Q: The target is a DUF4936 domain-containing protein from Betaproteobacteria, with this sequence: MPCSYYIYYRVDLATAAASEARIRELLTAVLKTTGVRGRLMKKRNEPNLWMEVYENVANEAKFEWELAEAVEHLKVQELLLPGTPRHIECFQPQ

The starting binder is this nanobody: QVQLVESGGGLVQAEGSLRLSCLVSGDVEELWYMGWYRQAPGKQREFVARIARNGTTEYADSVRGRFTISKDNSKKTLYLQMGSLQPEDTAVYYCRLSLYGTYWGQGTQVTVSS

Here is the predicted structure of the unmutated complex.
Amino acid sequence: MPCSYYIYYRVDLATAAASEARIRELLTAVLKTTGVRGRLMKKRNEPNLWMEVYENVANEAKFEWELAEAVEHLKVQELLLPGTPRHIECFQPQ
Amino acid sequence: QVQLVESGGGLVQAEGSLRLSCLVSGDVEELWYMGWYRQAPGKQREFVARIARNGTTEYADSVRGRFTISKDNSKKTLYLQMGSLQPEDTAVYYCRLSLYGTYWGQGTQVTVSS
Repeated sequence: MPCSYYIYYRVDLATAAASEARIRELLTAVLKTTGVRGRLMKKRNEPNLWMEVYENVANEAKFEWELAEAVEHLKVQELLLPGTPRHIECFQPQ
Repeated sequence: QVQLVESGGGLVQAEGSLRLSCLVSGDVEELWYMGWYRQAPGKQREFVARIARNGTTEYADSVRGRFTISKDNSKKTLYLQMGSLQPEDTAVYYCRLSLYGTYWGQGTQVTVSS
């Protein structure tokens, strides 16, 4: 069953424009290596809470590996508000 | 805070075996993408093995058939069973957790004598 990934975290609003550009580079890199098109969403009343959405991922192992490599290469962890985590949830259709 | 602590390294003779463990602590619900890497003196850190959330594994050619990666989500522990050890396997072994961010352990020394 294909899994959809919902990945969310808090960023530093002082550098939000640069952070958004880097996340869009991440989405592009993941699309290139996996064929999975991601979306970036931001919580309406909490603008520092961002979510990447990757739906209907058929090859979960390849996706996780390529995402992990892109996250490291683009230094995505440096965008996080210090001391806060990057959360991951995986949901399947019924 | 997420922390990774490796253990199980040591001195072993060629053809021997060791089992490495990596305990994950902190706010981690599930062991997602994880792997083992190693760094020999004077060399760059190199990939050894990785395991996806669903259990799919991949190995470096140099260790395929001799090493086995596994995980236990209930214990938050990643394992590397190393068999048929050779002197060229001598290195500091590191575990890595990704997707939550990129986290590395401090490493555990494996020394294989002739």

How does it sit on the target?

A: All structures and binding effects here come from computation rather than measurement. Numbering is sequential along each chain, not by an antibody scheme.

The nanobody covers a helix that combines acidic and nonpolar side chains. Binder R53 forms salt bridges with target E60 and E64, and binder R96 with target E69 and E72. Binder Y33, R50, T56 and E58 surround target W65, while binder W32 and L99 reach target I88 on a strand.

Q: What do N54L and T56W do in trial 1?

A: They are predicted to weaken binding. In the starting CDR2, N54 grazes target E60 and A61, and T56 rests against target A61 and W65. The variant has no reliable pose to explain the loss. Only improvements are carried forward, so the start remains the current lead.

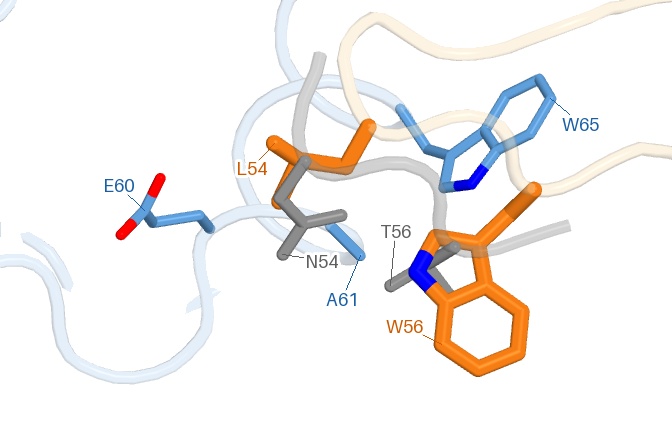
N54L and T56W near target E60, A61 and W65, with old side chains gray, new ones orange and target residues blue. These views use one predicted model apiece and draw its polar contacts as dashes; the text goes by what most predictions agree on, which may be fewer bonds.

Q: And W32H, L99D and Y100G in trial 2?

A: Predicted binding hardly changes. Binder positions 32 and 99 give up their nonpolar packing around target I88. New hydrogen bonds, from the binder's G100 backbone to target R86 and from binder W104 to target E72, may compensate.

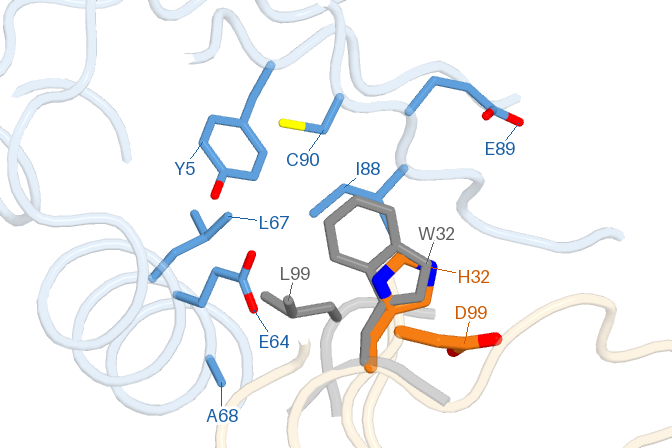
L99D and W32H beside target Y5, L67 and I88.

Q: Trial 3 brings R96K, L99V and G101S to CDR3. What follows?

A: They are expected to make little difference. Lysine keeps the positive charge and the salt bridges to target E69 and E72. The shorter valine loses most of leucine's contacts, perhaps offset by binder S101 meeting target Q77 and binder Y100 meeting target R86.

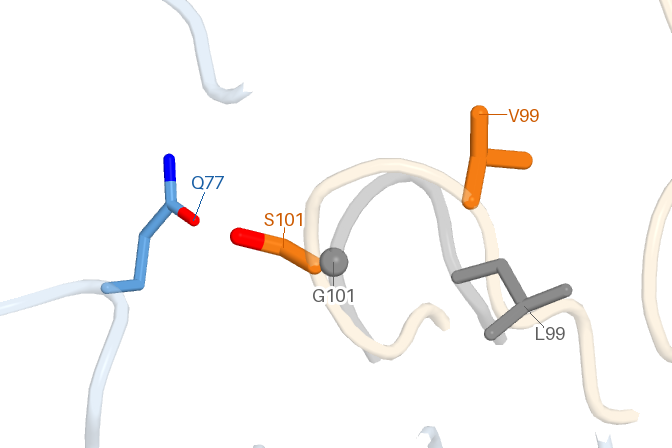
L99V and G101S near target Q77, with the old binder laid onto the new pose.

Q: What about Y33K with L99E in trial 4?

A: The pair is expected to hurt badly. It puts charges where binder Y33 covers target W65 and A68, and binder L99 meets target L67, A68 and I88. Burying charge may be costly, but no dependable pose confirms that.

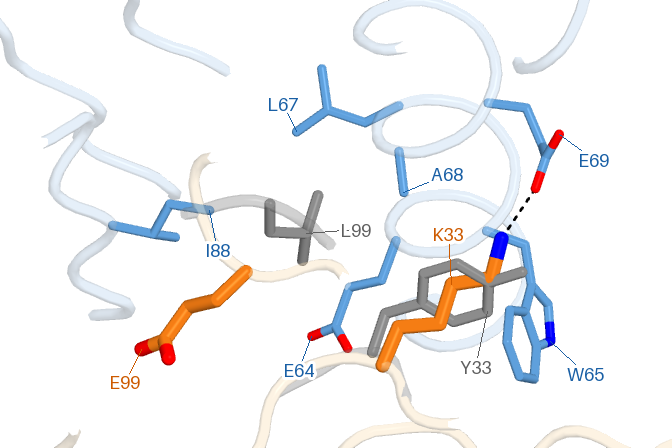
Y33K and L99E around target W65, A68 and I88.

Q: How do R96N and L99D fare in trial 5?

A: Predicted binding is far weaker, and the pose is uncertain. Since L99D is tolerated in trial 2, losing the binder's positive charge opposite target E69 and E72 is a plausible cause, though the accompanying substitutions differ.

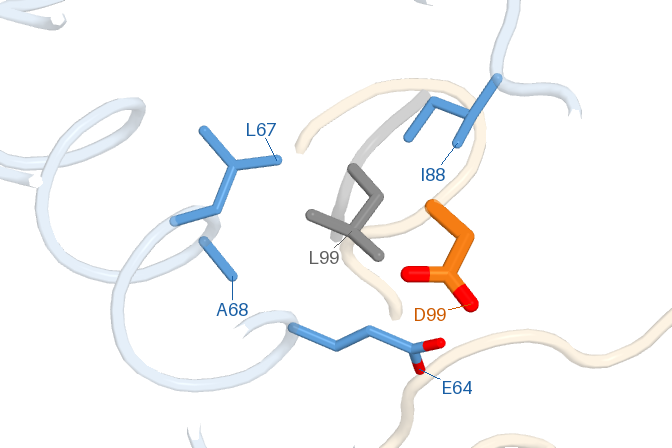
L99D beside target E64, L67, A68 and I88.

Q: Trial 6 combines R50K, N54L and E58K. What happens?

A: This set is predicted to strengthen binding and becomes the current lead. Binder K50 and K58 stay against target W65, and K50 adds a salt bridge to target E69. Binder L54 settles onto target E60 and A61, which asparagine only grazes. Added packing and a more positive CDR2 probably suit this acidic helix, but no single substitution can take the credit.

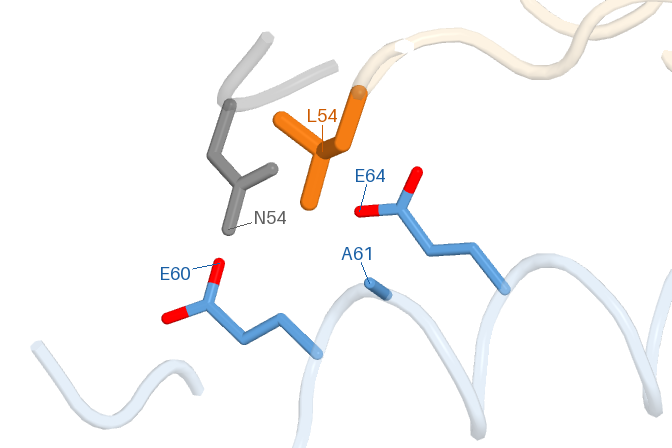
N54L next to target E60, A61 and E64.

Q: And A52I with K58F in trial 7?

A: They are expected to hurt severely. Binder A52 and K58 both lie against target W65 in the current lead. Bulkier replacements might crowd it, although the variant cannot be placed with confidence.

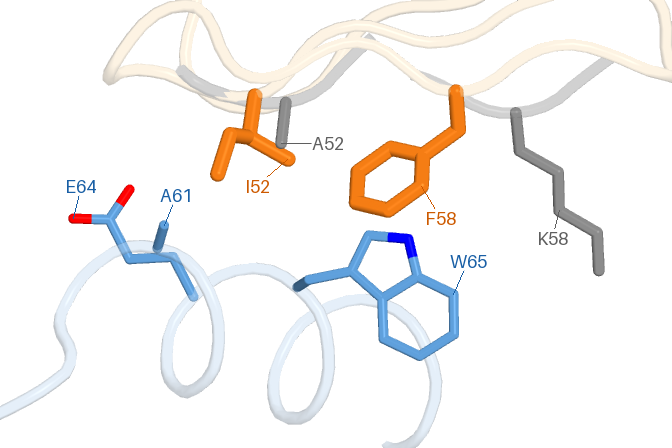
A52I and K58F near target A61, E64 and W65.

Q: What comes of T56W and L99F in trial 8?

A: Together they are expected to help, and both join the current lead. Binder W56 spreads over target A61, K62 and W65, where threonine meets only W65. Binder F99 keeps target A68 and I88, and trades target V71 for I7 and L67. The broad rings plausibly cover more nonpolar surface. T56W also appears in trial 1, so its value may depend on its company.

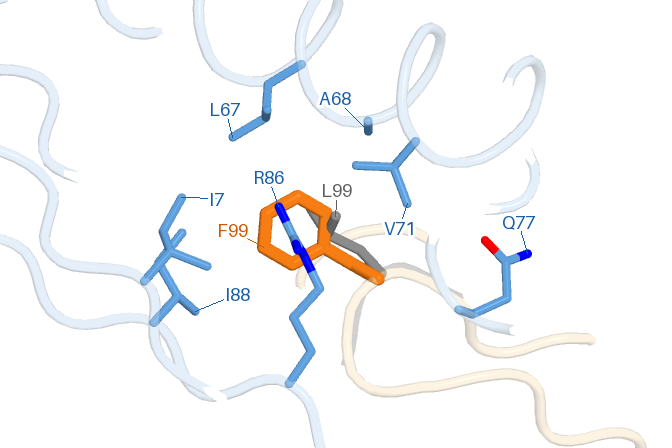
L99F among target I7, L67, A68, V71 and I88.

Q: Trial 9 has L54E and R96P. What is their effect?

A: They are predicted to weaken binding sharply. Binder E54 brings a negative charge close to target E60 and E64, replacing leucine's packing there. Proline removes the salt bridge from binder R96 to target E72. Both substitutions probably spoil the charge match.

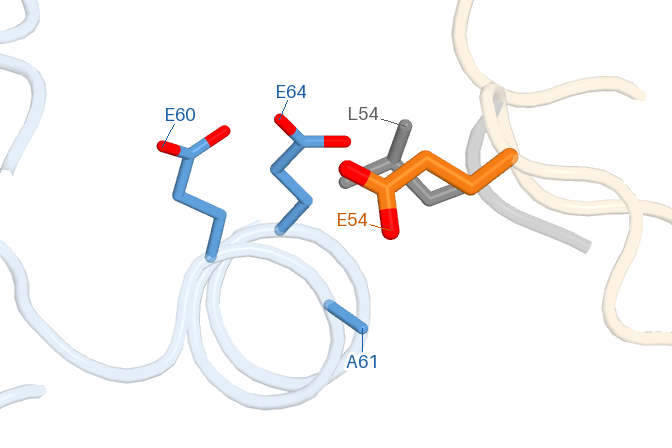
L54E facing target E60, A61 and E64.

Q: What about V28I, E29S and G101S in trial 10?

A: These are expected to hurt. Neither CDR1 position holds a steady target contact before or after, and binder position 101 only brushes the surface. Elsewhere, target E72 loses its bonds to binder R96 and S98 but gains others to binder Y37 and K50, so the contacts give no clear explanation.

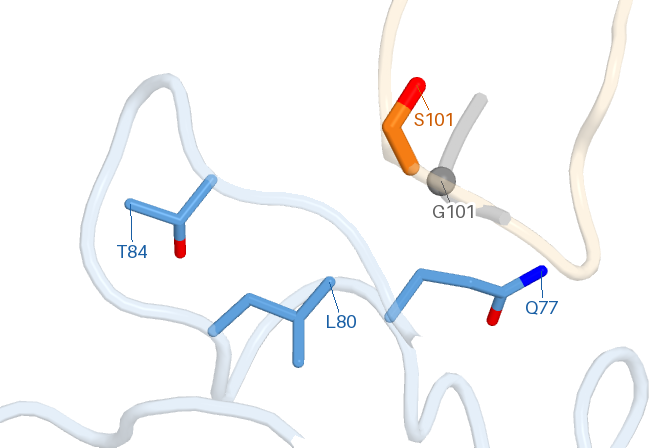
G101S near target Q77, L80 and T84.

Q: And Y33G, L54D and F99L in trial 11?

A: Much weaker binding is predicted, with no trustworthy pose. Glycine removes a ring from target W65 and A68, aspartate goes where leucine meets the acidic target E60 and E64, and F99L shrinks the side chain reaching target I7 and L67. Any of these could contribute.

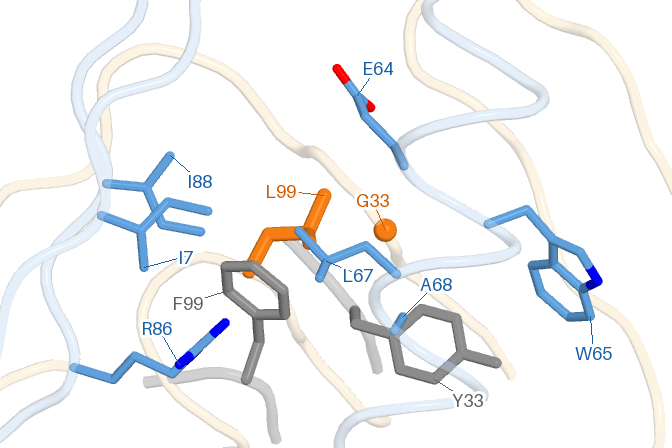
F99L and Y33G around target I7, W65, L67 and A68.

Q: How does trial 12, with Y33M, T57L and G101S, turn out?

A: The trio is predicted to strengthen binding and enters the current lead. Binder M33 keeps target W65 but gives up tyrosine's contact with target A68 and hydrogen bond to target E69. Binder L57 and S101 scarcely reach the target. The benefit may be indirect, as binder Y100 now meets target I7 and Y9, and a backbone hydrogen bond to target R86 shifts from binder Y100 to F99.

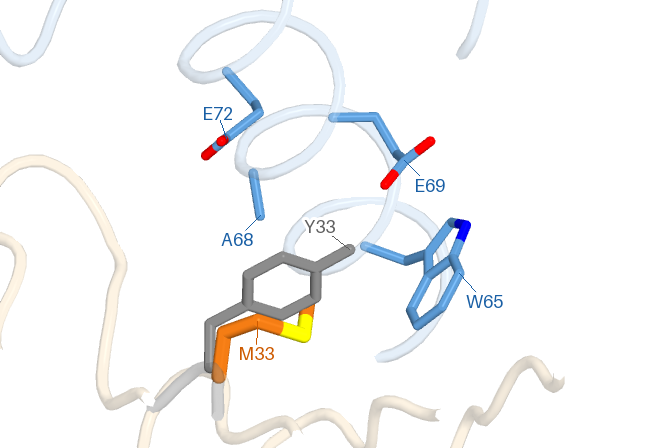
Y33M beside target W65, A68, E69 and E72.

Q: What do W56I and Y100S do in trial 13?

A: Expected binding stays about level, so the current lead stands. Isoleucine keeps target A61 and W65 but loses K62. Serine abandons tyrosine's broad pocket, including target I7, Y9 and V76, and instead touches target I88 and makes a backbone hydrogen bond to target Q77. A new backbone bond between binder S101 and target R86 may help offset the loss.

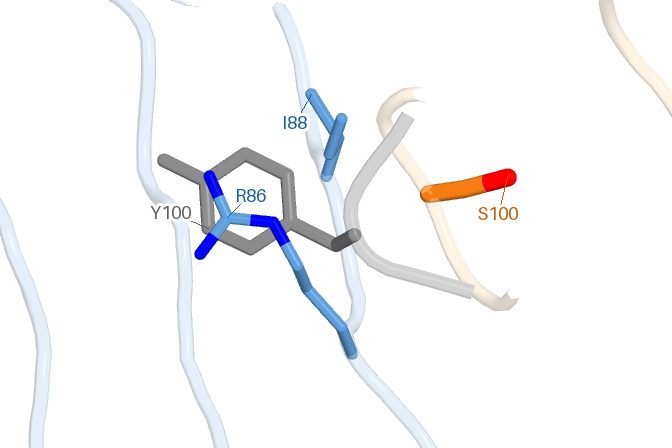
Y100S near target R86 and I88, with the old binder laid onto the new pose.

Q: Trial 14 makes M33L, K50R and W56T. What results?

A: They are expected to hurt greatly. Binder L33 only skims target W65, and binder R50 leaves that ring while keeping the salt bridge to target E69. Binder T56 no longer covers target A61 and K62. Thinner packing around target W65 is the likely cost.

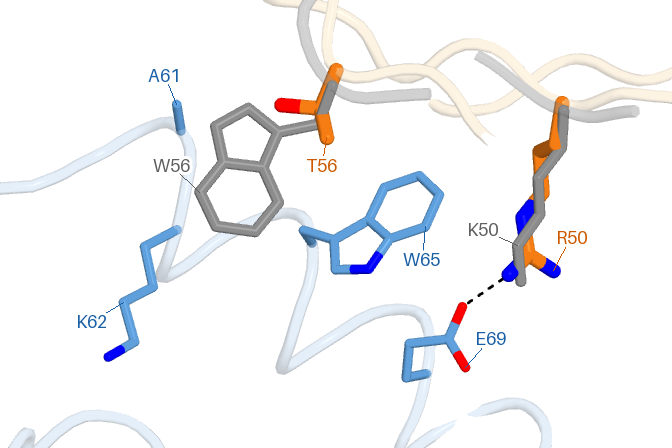
W56T and K50R by target A61, K62, W65 and E69.

Q: And F99V, S101E and T102V in trial 15?

A: This combination is predicted to weaken binding. Binder V99 touches target A68, V71 and Q77, but loses target L67, I88 and the backbone bond to R86. Binder E101 remains peripheral, and binder V102 leans on target Q77, apparently too little to compensate.

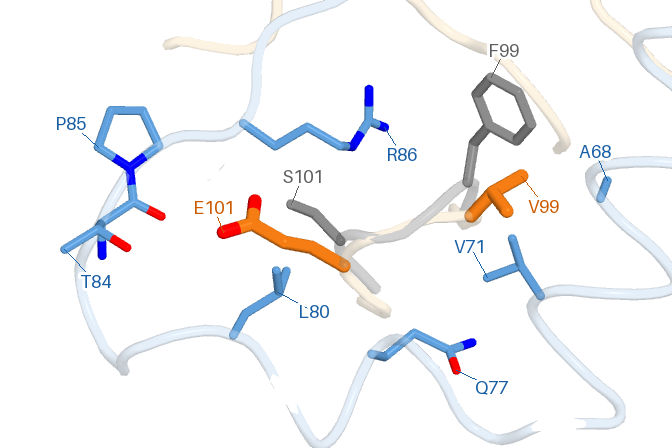
F99V and S101E near target A68, V71, Q77 and R86.

Q: What about K50Y, F99I and Y100F in trial 16?

A: A large loss of binding is predicted. K50Y removes the charge that pairs with target E69, F99I the ring against target L67 and I88, and Y100F the hydroxyl available to bond with target E52. Without a reliable pose, the cause stays uncertain.

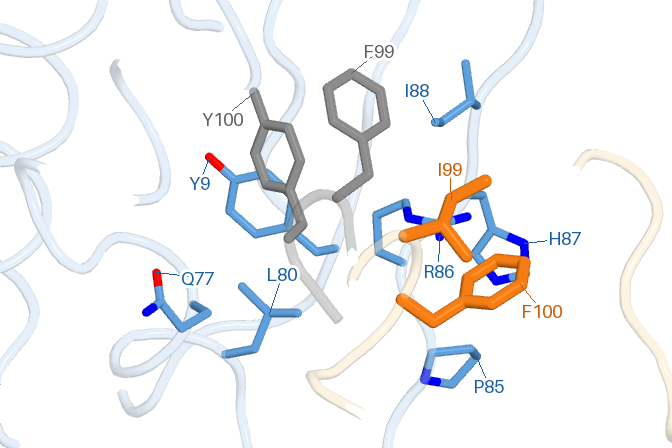
Y100F and F99I near target Y9, R86 and I88, with the variant laid onto the earlier design's pose.

Q: Which design is best overall?

A: The design from trial 12, which is predicted to bind far better than the start. It carries Y33M, R50K, N54L, T56W, T57L, E58K, L99F and G101S: QVQLVESGGGLVQAEGSLRLSCLVSGDVEELWMMGWYRQAPGKQREFVAKIARLGWLKYADSVRGRFTISKDNSKKTLYLQMGSLQPEDTAVYYCRLSFYSTYWGQGTQVTVSS

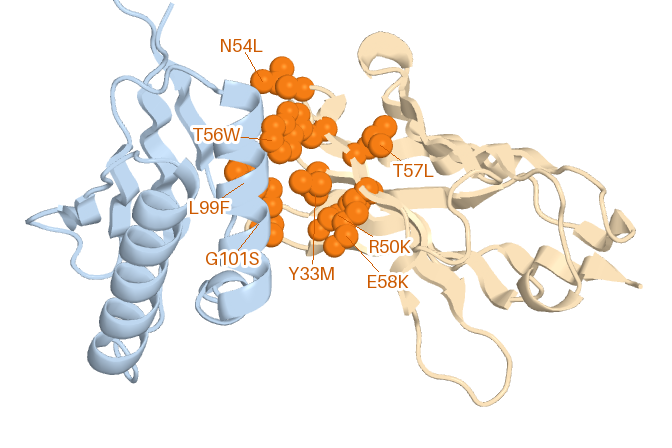
The whole final complex, with the target pale blue, the binder pale orange and side chains that differ from the start as orange spheres.

Q: What does this target want from a binder?

A: The predictions favor positive charges along its acidic helix: binder R53 opposite target E60 and E64, K50 opposite target E69, and R96 opposite target E72, where lysine also seems tolerated. They favor enclosing target W65 with binder M33, K50, a small A52, W56 and K58, with a nonpolar L54 over target A61. Binder W32 and F99 supply rings against target I88, and binder Y100 fills the pocket by target I7 and Y9, although smaller residues can stand in at 100 in some combinations.

Because the substitutions come in groups, these preferences are inferences. The predictions argue against acidic residues at binder position 54, losing the positive charge at 96, adding bulk at 52 and 58 together, and thinning the packing around target W65.